# Side-chain swaps in a minibinder against a glutamine amidotransferase domain

The target is a bacterial glutamine amidotransferase type-2 domain-containing protein.

Target sequence: MSRIPDKSRIRRQAQDDKPKEECAIFGIFNSSEASNFTYLGLYSMQHRGQESSGIVSSDGEHLYRYAGMGLVAHIFTETKLKELQGYAAIGHNRYSTTGASF

Starting binder: QKIIAFTVKLPDDDEDEEEIEEAVKKAEKLAKEFLKPDSTLVFVVQMKADVKTEEERKKAIKKLGKIVLKILKKFKVPKVFLKQVKELVEMMLQ

Computed backbone of the complex, before any changes:
């Protein structure tokens, strides 16, 4: 057996066991469907291990914010999306850092 | 009405900062060339990161947030929206 004490080999073995996660921020400006499109963007990007999701929207004078725990469709009901008013929005998905959270 | 859409895919969070800045400049240039007053802007800023620890998660989110803010400033978005984007980034760090 050949042991090669090499940082790059050790790091590769650990990374091969657990793939890297996709971190993303979705945003839309100047759309009458801003929060709905943001919801769809977050939905398309979510995967297992997601802990929470959040959306902020703007109508130019007020800001609207909602965030919750769980999967995107569970967090953002139709009622909540209607409350996220405006023509601009951003959103993100947060993933668990423990790897054991479900 | 015109829709301008772009995605900034950053290299691995271990990648050279020069490569990240080049990706941001490409997105910025595209946005400036095609932005019109009545255009819809859609964007995604993303990267793959090793987020097994809170330190790694916070590092990745800070990078994403800075890039988003740089891009948004070029699109003349309202300052109150920039403030809310900053607050959203802070929430993601908790």

All structures and effects on binding described here are computed predictions, not measurements.

## F43→I and T53→A

Binder F43, on strand 2, lies against target G27 and shares a backbone hydrogen bond with it. Binder T53, in a loop, only grazes target T97. With isoleucine and alanine in their places, computed binding goes down.

I43 keeps the backbone bond but leans on target F29, while A53 has no lasting contact. The flat ring may cover the target's glycine better than a branched side chain does, though neither swap is tested alone. The starting design remains the current lead.

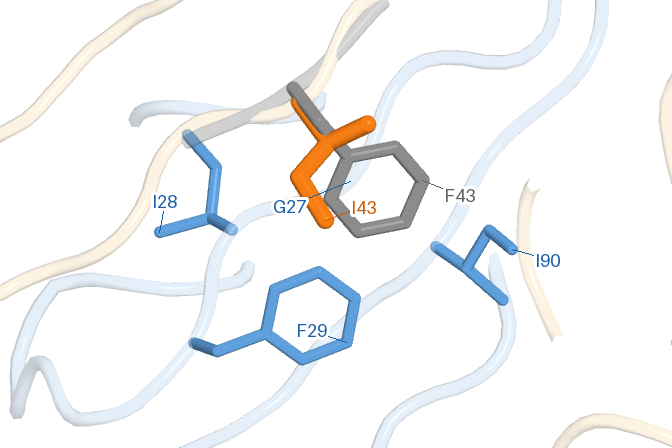
Binder F43→I near target G27, I28, F29 and I90, with the old side chain gray, the new one orange and target residues blue. Dashes in these pictures mark polar contacts in a single prediction; the discussion ignores those that don't recur across predictions.

## F43→V and M91→S

This variant puts valine at the binder position facing target G27. Serine replaces helix 3 residue M91, which rests against target R65. The result is a large predicted loss.

The binder can no longer be placed reliably, so its new contacts are unknown. Shrinking both side chains plausibly removes too much nonpolar surface.

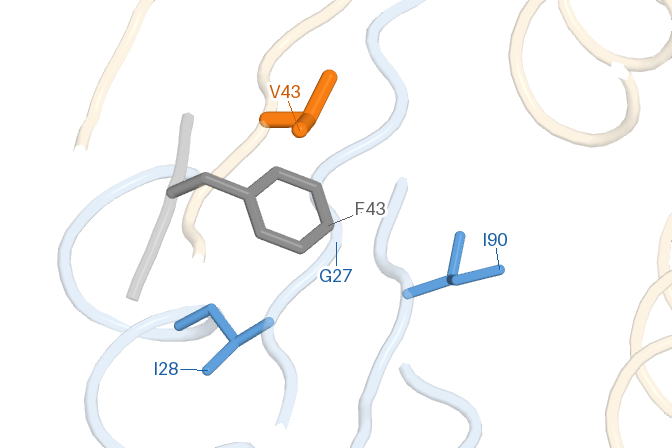
Binder F43→V, with target G27, I28 and I90.

## L41→S, V51→L, R57→H and F81→W

Binder L41 pairs its backbone with target F29, while binder V51 and R57 touch target E21 and T97, respectively. Binder F81 nestles among target F29, A88, A89 and I90. After the four swaps, predicted binding is weaker.

The binder shifts: its S41 and W81 meet target N30, its L51 and H57 reach target C23, and its F43 now pairs with target F29. The strand seems to slip along its partner, perhaps because tryptophan is too bulky for the old site.

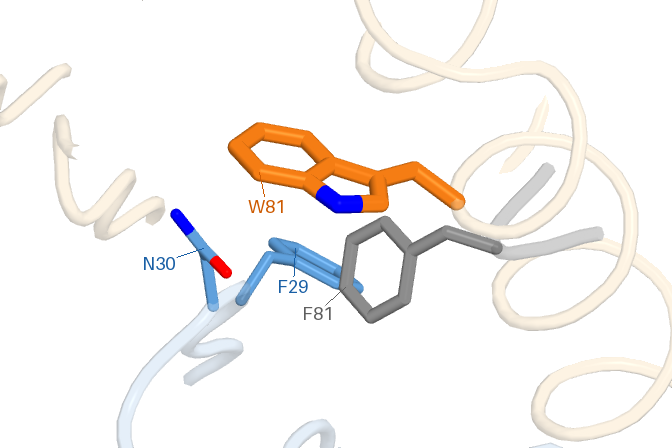
Binder F81→W near target F29 and N30, with the old binder superimposed on the new pose.

## L64→N

On binder helix 2, L64 sits against target C23 and A24. Swapping it for asparagine brings a predicted loss.

N64 makes no persistent contact with the target. As the only swap, it accounts for the result, probably because a polar amide is a poor partner for this nonpolar patch.

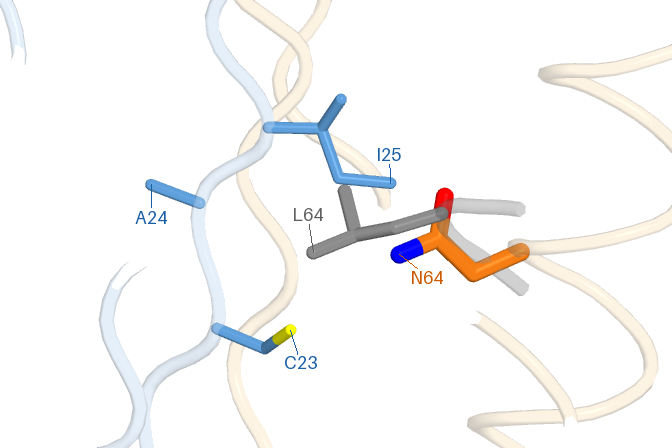
Binder L64→N beside target C23, A24 and I25.

## K52→R and V77→Y

Both swaps fall in binder loops, where K52 touches target K18 and V77 touches target F29. Computed binding goes down.

R52 holds its positive charge near that of target K18, and Y77 loses the contact valine made. Charge repulsion, lost packing or both could be responsible.

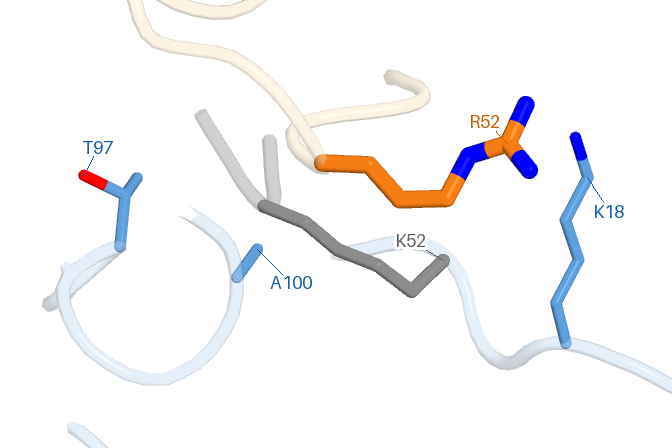
Binder K52→R, with target K18, T97 and A100.

## D38→N, T40→L, A49→G and L88→F

Binder D38 and T40 hydrogen-bond to target N30, and binder A49 pairs with the backbone of target E21. On helix 3, L88 covers target V56, I90 and H92. Predicted binding is much weaker for this variant.

No dependable complex emerges. Glycine may loosen the end of the strand, and phenylalanine may crowd the helix face, but their effects cannot be separated.

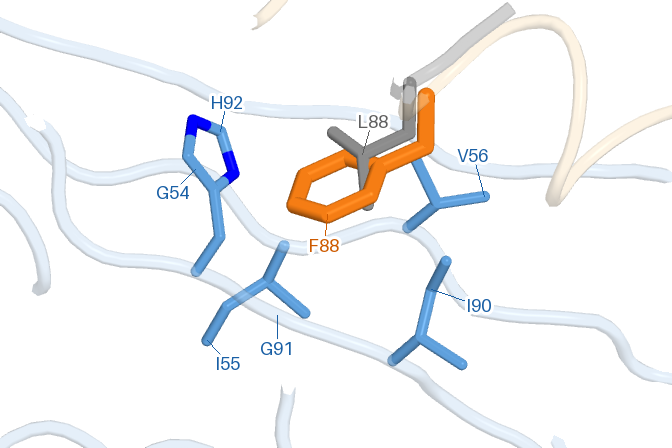
Binder L88→F, overlaid on the earlier pose, with target G54, I55, V56, I90, G91 and H92.

## F34→Y and T40→I

Binder F34, in helix 1, has no regular contact with the target. Binder T40 touches target I28 and hydrogen-bonds to the backbone of target N30. With tyrosine and isoleucine there, computed binding goes up.

I40 fits against target I28 and S31, while Y34 stays out of the interface. Isoleucine keeps threonine's strand-favoring β-branch and adds nonpolar surface, making it the likelier, though unproven, contributor. Both swaps pass into the current lead.

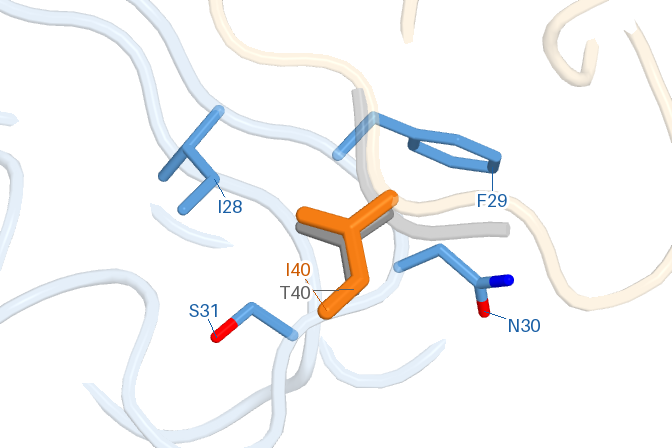
Binder T40→I alongside target I28, F29, N30 and S31.

## D38→L, S39→E, A49→K and F81→L

Binder D38 and S39 lie by target N30, with S39 making a backbone hydrogen bond. Binder A49 pairs with target E21, and binder F81 occupies the patch around target F29 and I90. Together the swaps produce a large predicted loss.

The modelled placement is too uncertain to show why. Altering both ends of the pairing strand at once may unsettle it.

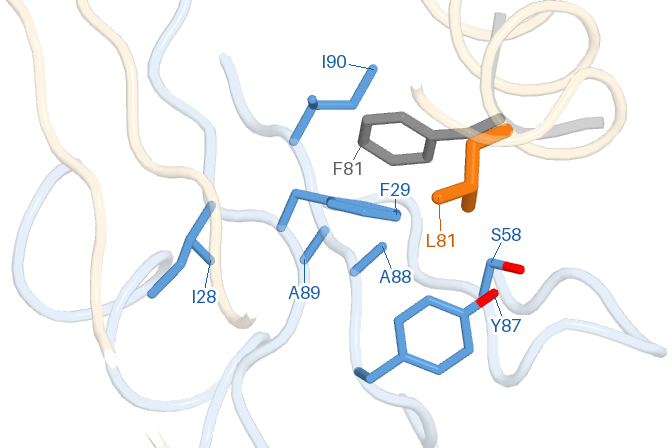
Binder F81→L, overlaid on the earlier pose, near target I28, F29, A88, A89 and I90.

## L41→Q, V44→G, A49→S and T53→A

Along binder strand 2, L41, V44 and A49 meet target F29, F26 and E21, respectively. Binder T53 brushes target T97. Computed binding goes down sharply.

There is no trustworthy arrangement to inspect. Glycine at 44 is a reasonable suspect, since it removes the side chain that meets target F26 and generally destabilizes strands.

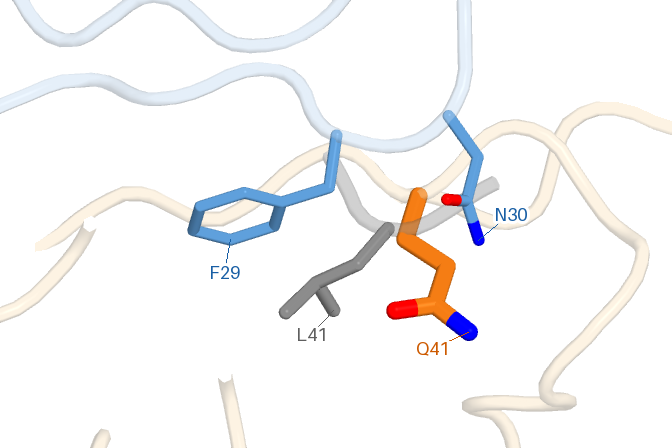
Binder L41→Q beside target F29 and N30.

## I40→M, F43→N, V51→G and K52→L

In the current lead, I40 contacts target I28 and S31, and F43 covers target G27. Binder V51 rests on target E21, while binder K52 skims target K18 and T97. Predicted binding is far weaker after these swaps.

The binder finds no convincing position. A likely cost is the loss of nonpolar, strand-friendly character at 43, though any of the four could contribute.

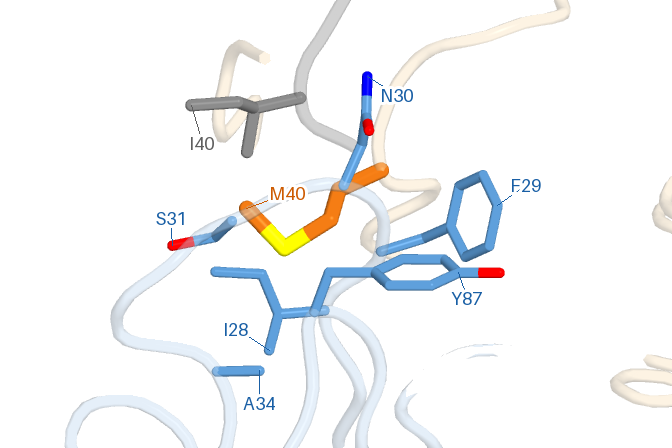
Binder I40→M, overlaid on the earlier pose, near target I28, F29, N30 and S31.

## V68→F

Binder V68 points from helix 2 toward target I25. Replacing it with phenylalanine leaves predicted binding essentially unchanged.

The ring keeps target I25 and also reaches target F29 and I90, but binder F43 stops packing against target G27. The new contacts may simply offset the lost one. The swap is not kept.

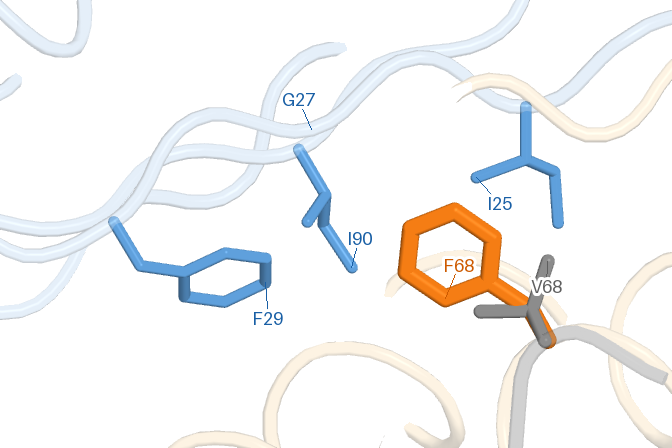
Binder V68→F among target I25, G27, F29 and I90.

## D38→R, S39→F, L41→A and A49→F

Binder D38 and S39 neighbor target N30, and binder L41 and A49 pair with target F29 and E21. This combination gives a large predicted loss.

The backbone bonds at 39, 41 and 49 survive, and F49 adds packing against target E21 and C23. Elsewhere, binder Q46, E54 and L64 lose their respective links to target E22, R94 and A24. Intact backbone pairing thus seems insufficient, although the contacts do not fully explain so steep a drop.

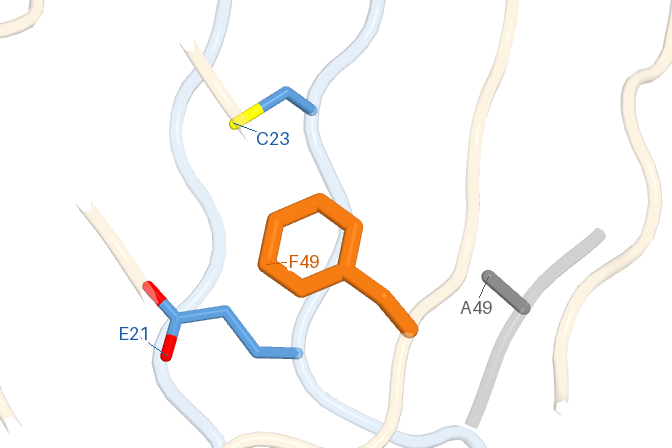
Binder A49→F, with target E21 and C23.

## L41→F, Q46→Y, M47→R and E54→Q

Binder L41 and M47 pair with the backbones of target F29 and C23. Binder Q46 hydrogen-bonds to target E22, and binder E54 forms a salt bridge with target R94. Computed binding goes down steeply.

The prediction settles on no clear complex. Three bulkier side chains on one strand may be more than the site can accommodate.

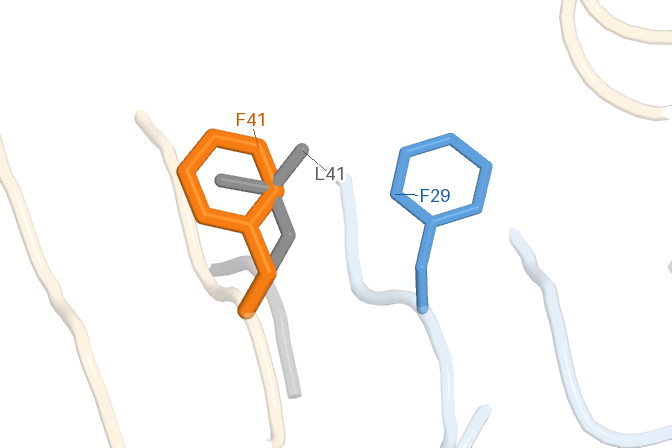
Binder L41→F next to target F29.

## L88→V

In the current lead, helix 3 residue L88 lies over target V56, I90 and G91. Shortening it to valine yields a predicted gain.

V88 touches target I25, V56, I90 and H92, and binder F43 and F81 pick up target I25 and I28, respectively. The smaller side chain probably lets the helix settle more snugly on the target's strands. The gain comes despite losing the salt bridge from binder E54 to target R94. This variant becomes the current lead.

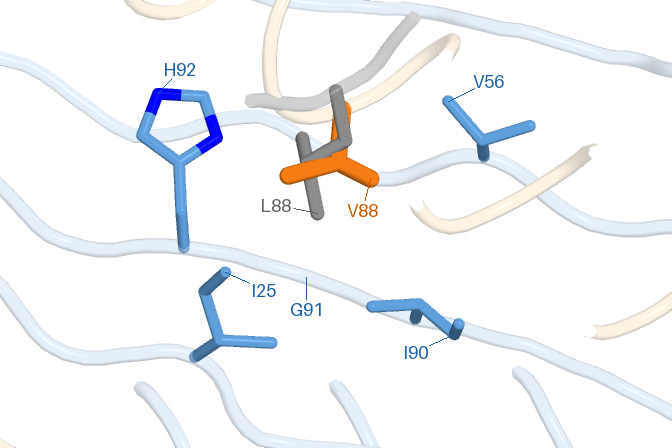
Binder L88→V among target I25, V56, I90, G91 and H92.

## V80→D, F81→V, K83→E and Q84→A

All four positions are on binder helix 3. V80 hardly reaches target S58 and G60, whereas F81 engages target I28, F29, A88 and I90. K83 leans on target L63, and Q84 hydrogen-bonds to the backbones of target V56 and A88. With the swaps, predicted binding is stronger.

D80 hydrogen-bonds to target S58 and sits against target G60. V81 retains only target F29, A84 only target V56, and E83 just grazes target L63. The new polar bond and a slimmer helix face may together improve the fit, but no swap can be credited alone. All four join the current lead.

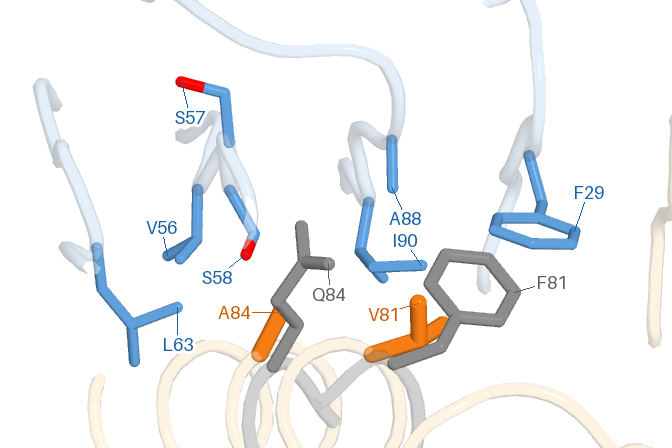
Binder Q84→A and F81→V, with target F29, V56, S58, L63, A88 and I90.

## K48→L, K52→R, E87→S and Q94→L

Binder K48, K52 and Q94 make only glancing contacts, near target E22, G99 and R94, respectively. Binder E87 rests on target V56. Computed binding stays about level.

L48 now lies against target K20 and E22, and S87 adds a hydrogen bond to target R65, while binder M92 loses target I25. These largely peripheral additions appear to bring little net benefit, and the current lead is unchanged.

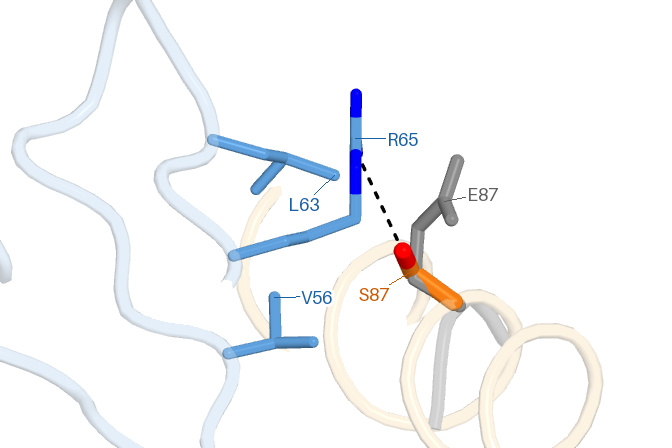
Binder E87→S near target V56, L63 and R65.

## K9→R, V42→T, F43→V and D80→N

Binder K9 has no steady partner on the target. V42 touches target F26 and I28, F43 spans target F26, G27 and I90, and D80 bonds to target S58. The variant shows a predicted loss and is set aside.

N80 preserves aspartate's contacts, and R9 still makes none. T42 trades nonpolar packing for a hydrogen bond to the backbone of target G27, and the V43 side chain meets target F29 instead of its former partners. Poorer packing along the strand is therefore the likeliest cause.

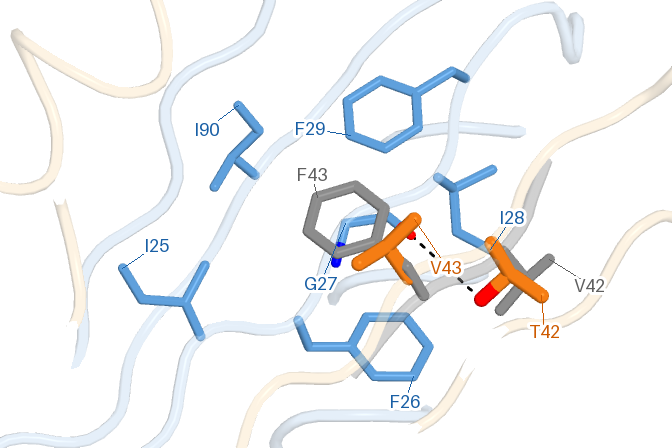
Binder F43→V and V42→T, with target I25, F26, G27, I28, F29 and I90.

## The best design and what the target wants

The best design carries F34→Y, T40→I, V80→D, F81→V, K83→E, Q84→A and L88→V. Its predicted binding is much stronger than the starting design's, and its interface is modelled with confidence.

Final binder: QKIIAFTVKLPDDDEDEEEIEEAVKKAEKLAKEYLKPDSILVFVVQMKADVKTEEERKKAIKKLGKIVLKILKKFKVPKDVLEAVKEVVEMMLQ

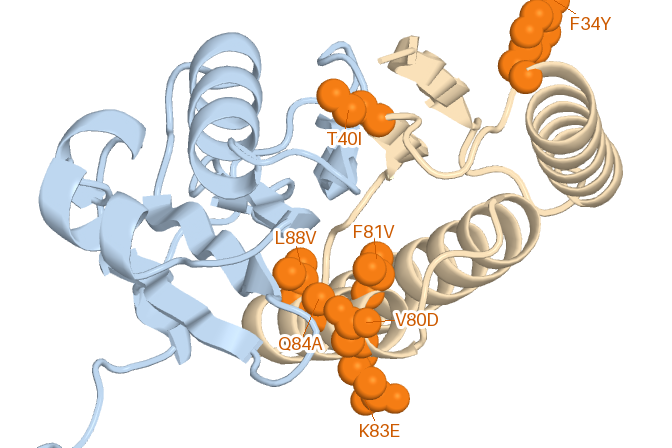
The final complex, with the target pale blue, the binder pale orange and side chains that differ from the start as orange spheres.

The predictions favor a binder strand whose residues 41, 43, 45, 47 and 49 pair backbones with target F29, G27, I25, C23 and E21. Nonpolar side chains support it: binder I40, V42, F43 and V44 cover target F26 to I28. Every variant replacing binder L41, F43 or A49 has weaker predicted binding, although always alongside other swaps. On helix 2, the predictions prefer nonpolar leucine at 64, against target C23 to I25, while extra bulk at 68 adds nothing evident.

On helix 3, they favor compact nonpolar residues facing target F29, V56 and I90. The evidence is clearest for binder V88. Binder V81 and A84 are supported only as part of a group that includes D80, the hydrogen-bond partner of target S58. Binder M91 and M92 extend this face to target R65 and H92.

The predictions argue against polar residues at binder 42, 43 and 64, glycine in the pairing strand, and larger rings at 81 or 88, though only the swap at 64 is tested alone. They appear to reward a snug overall fit more than added contacts.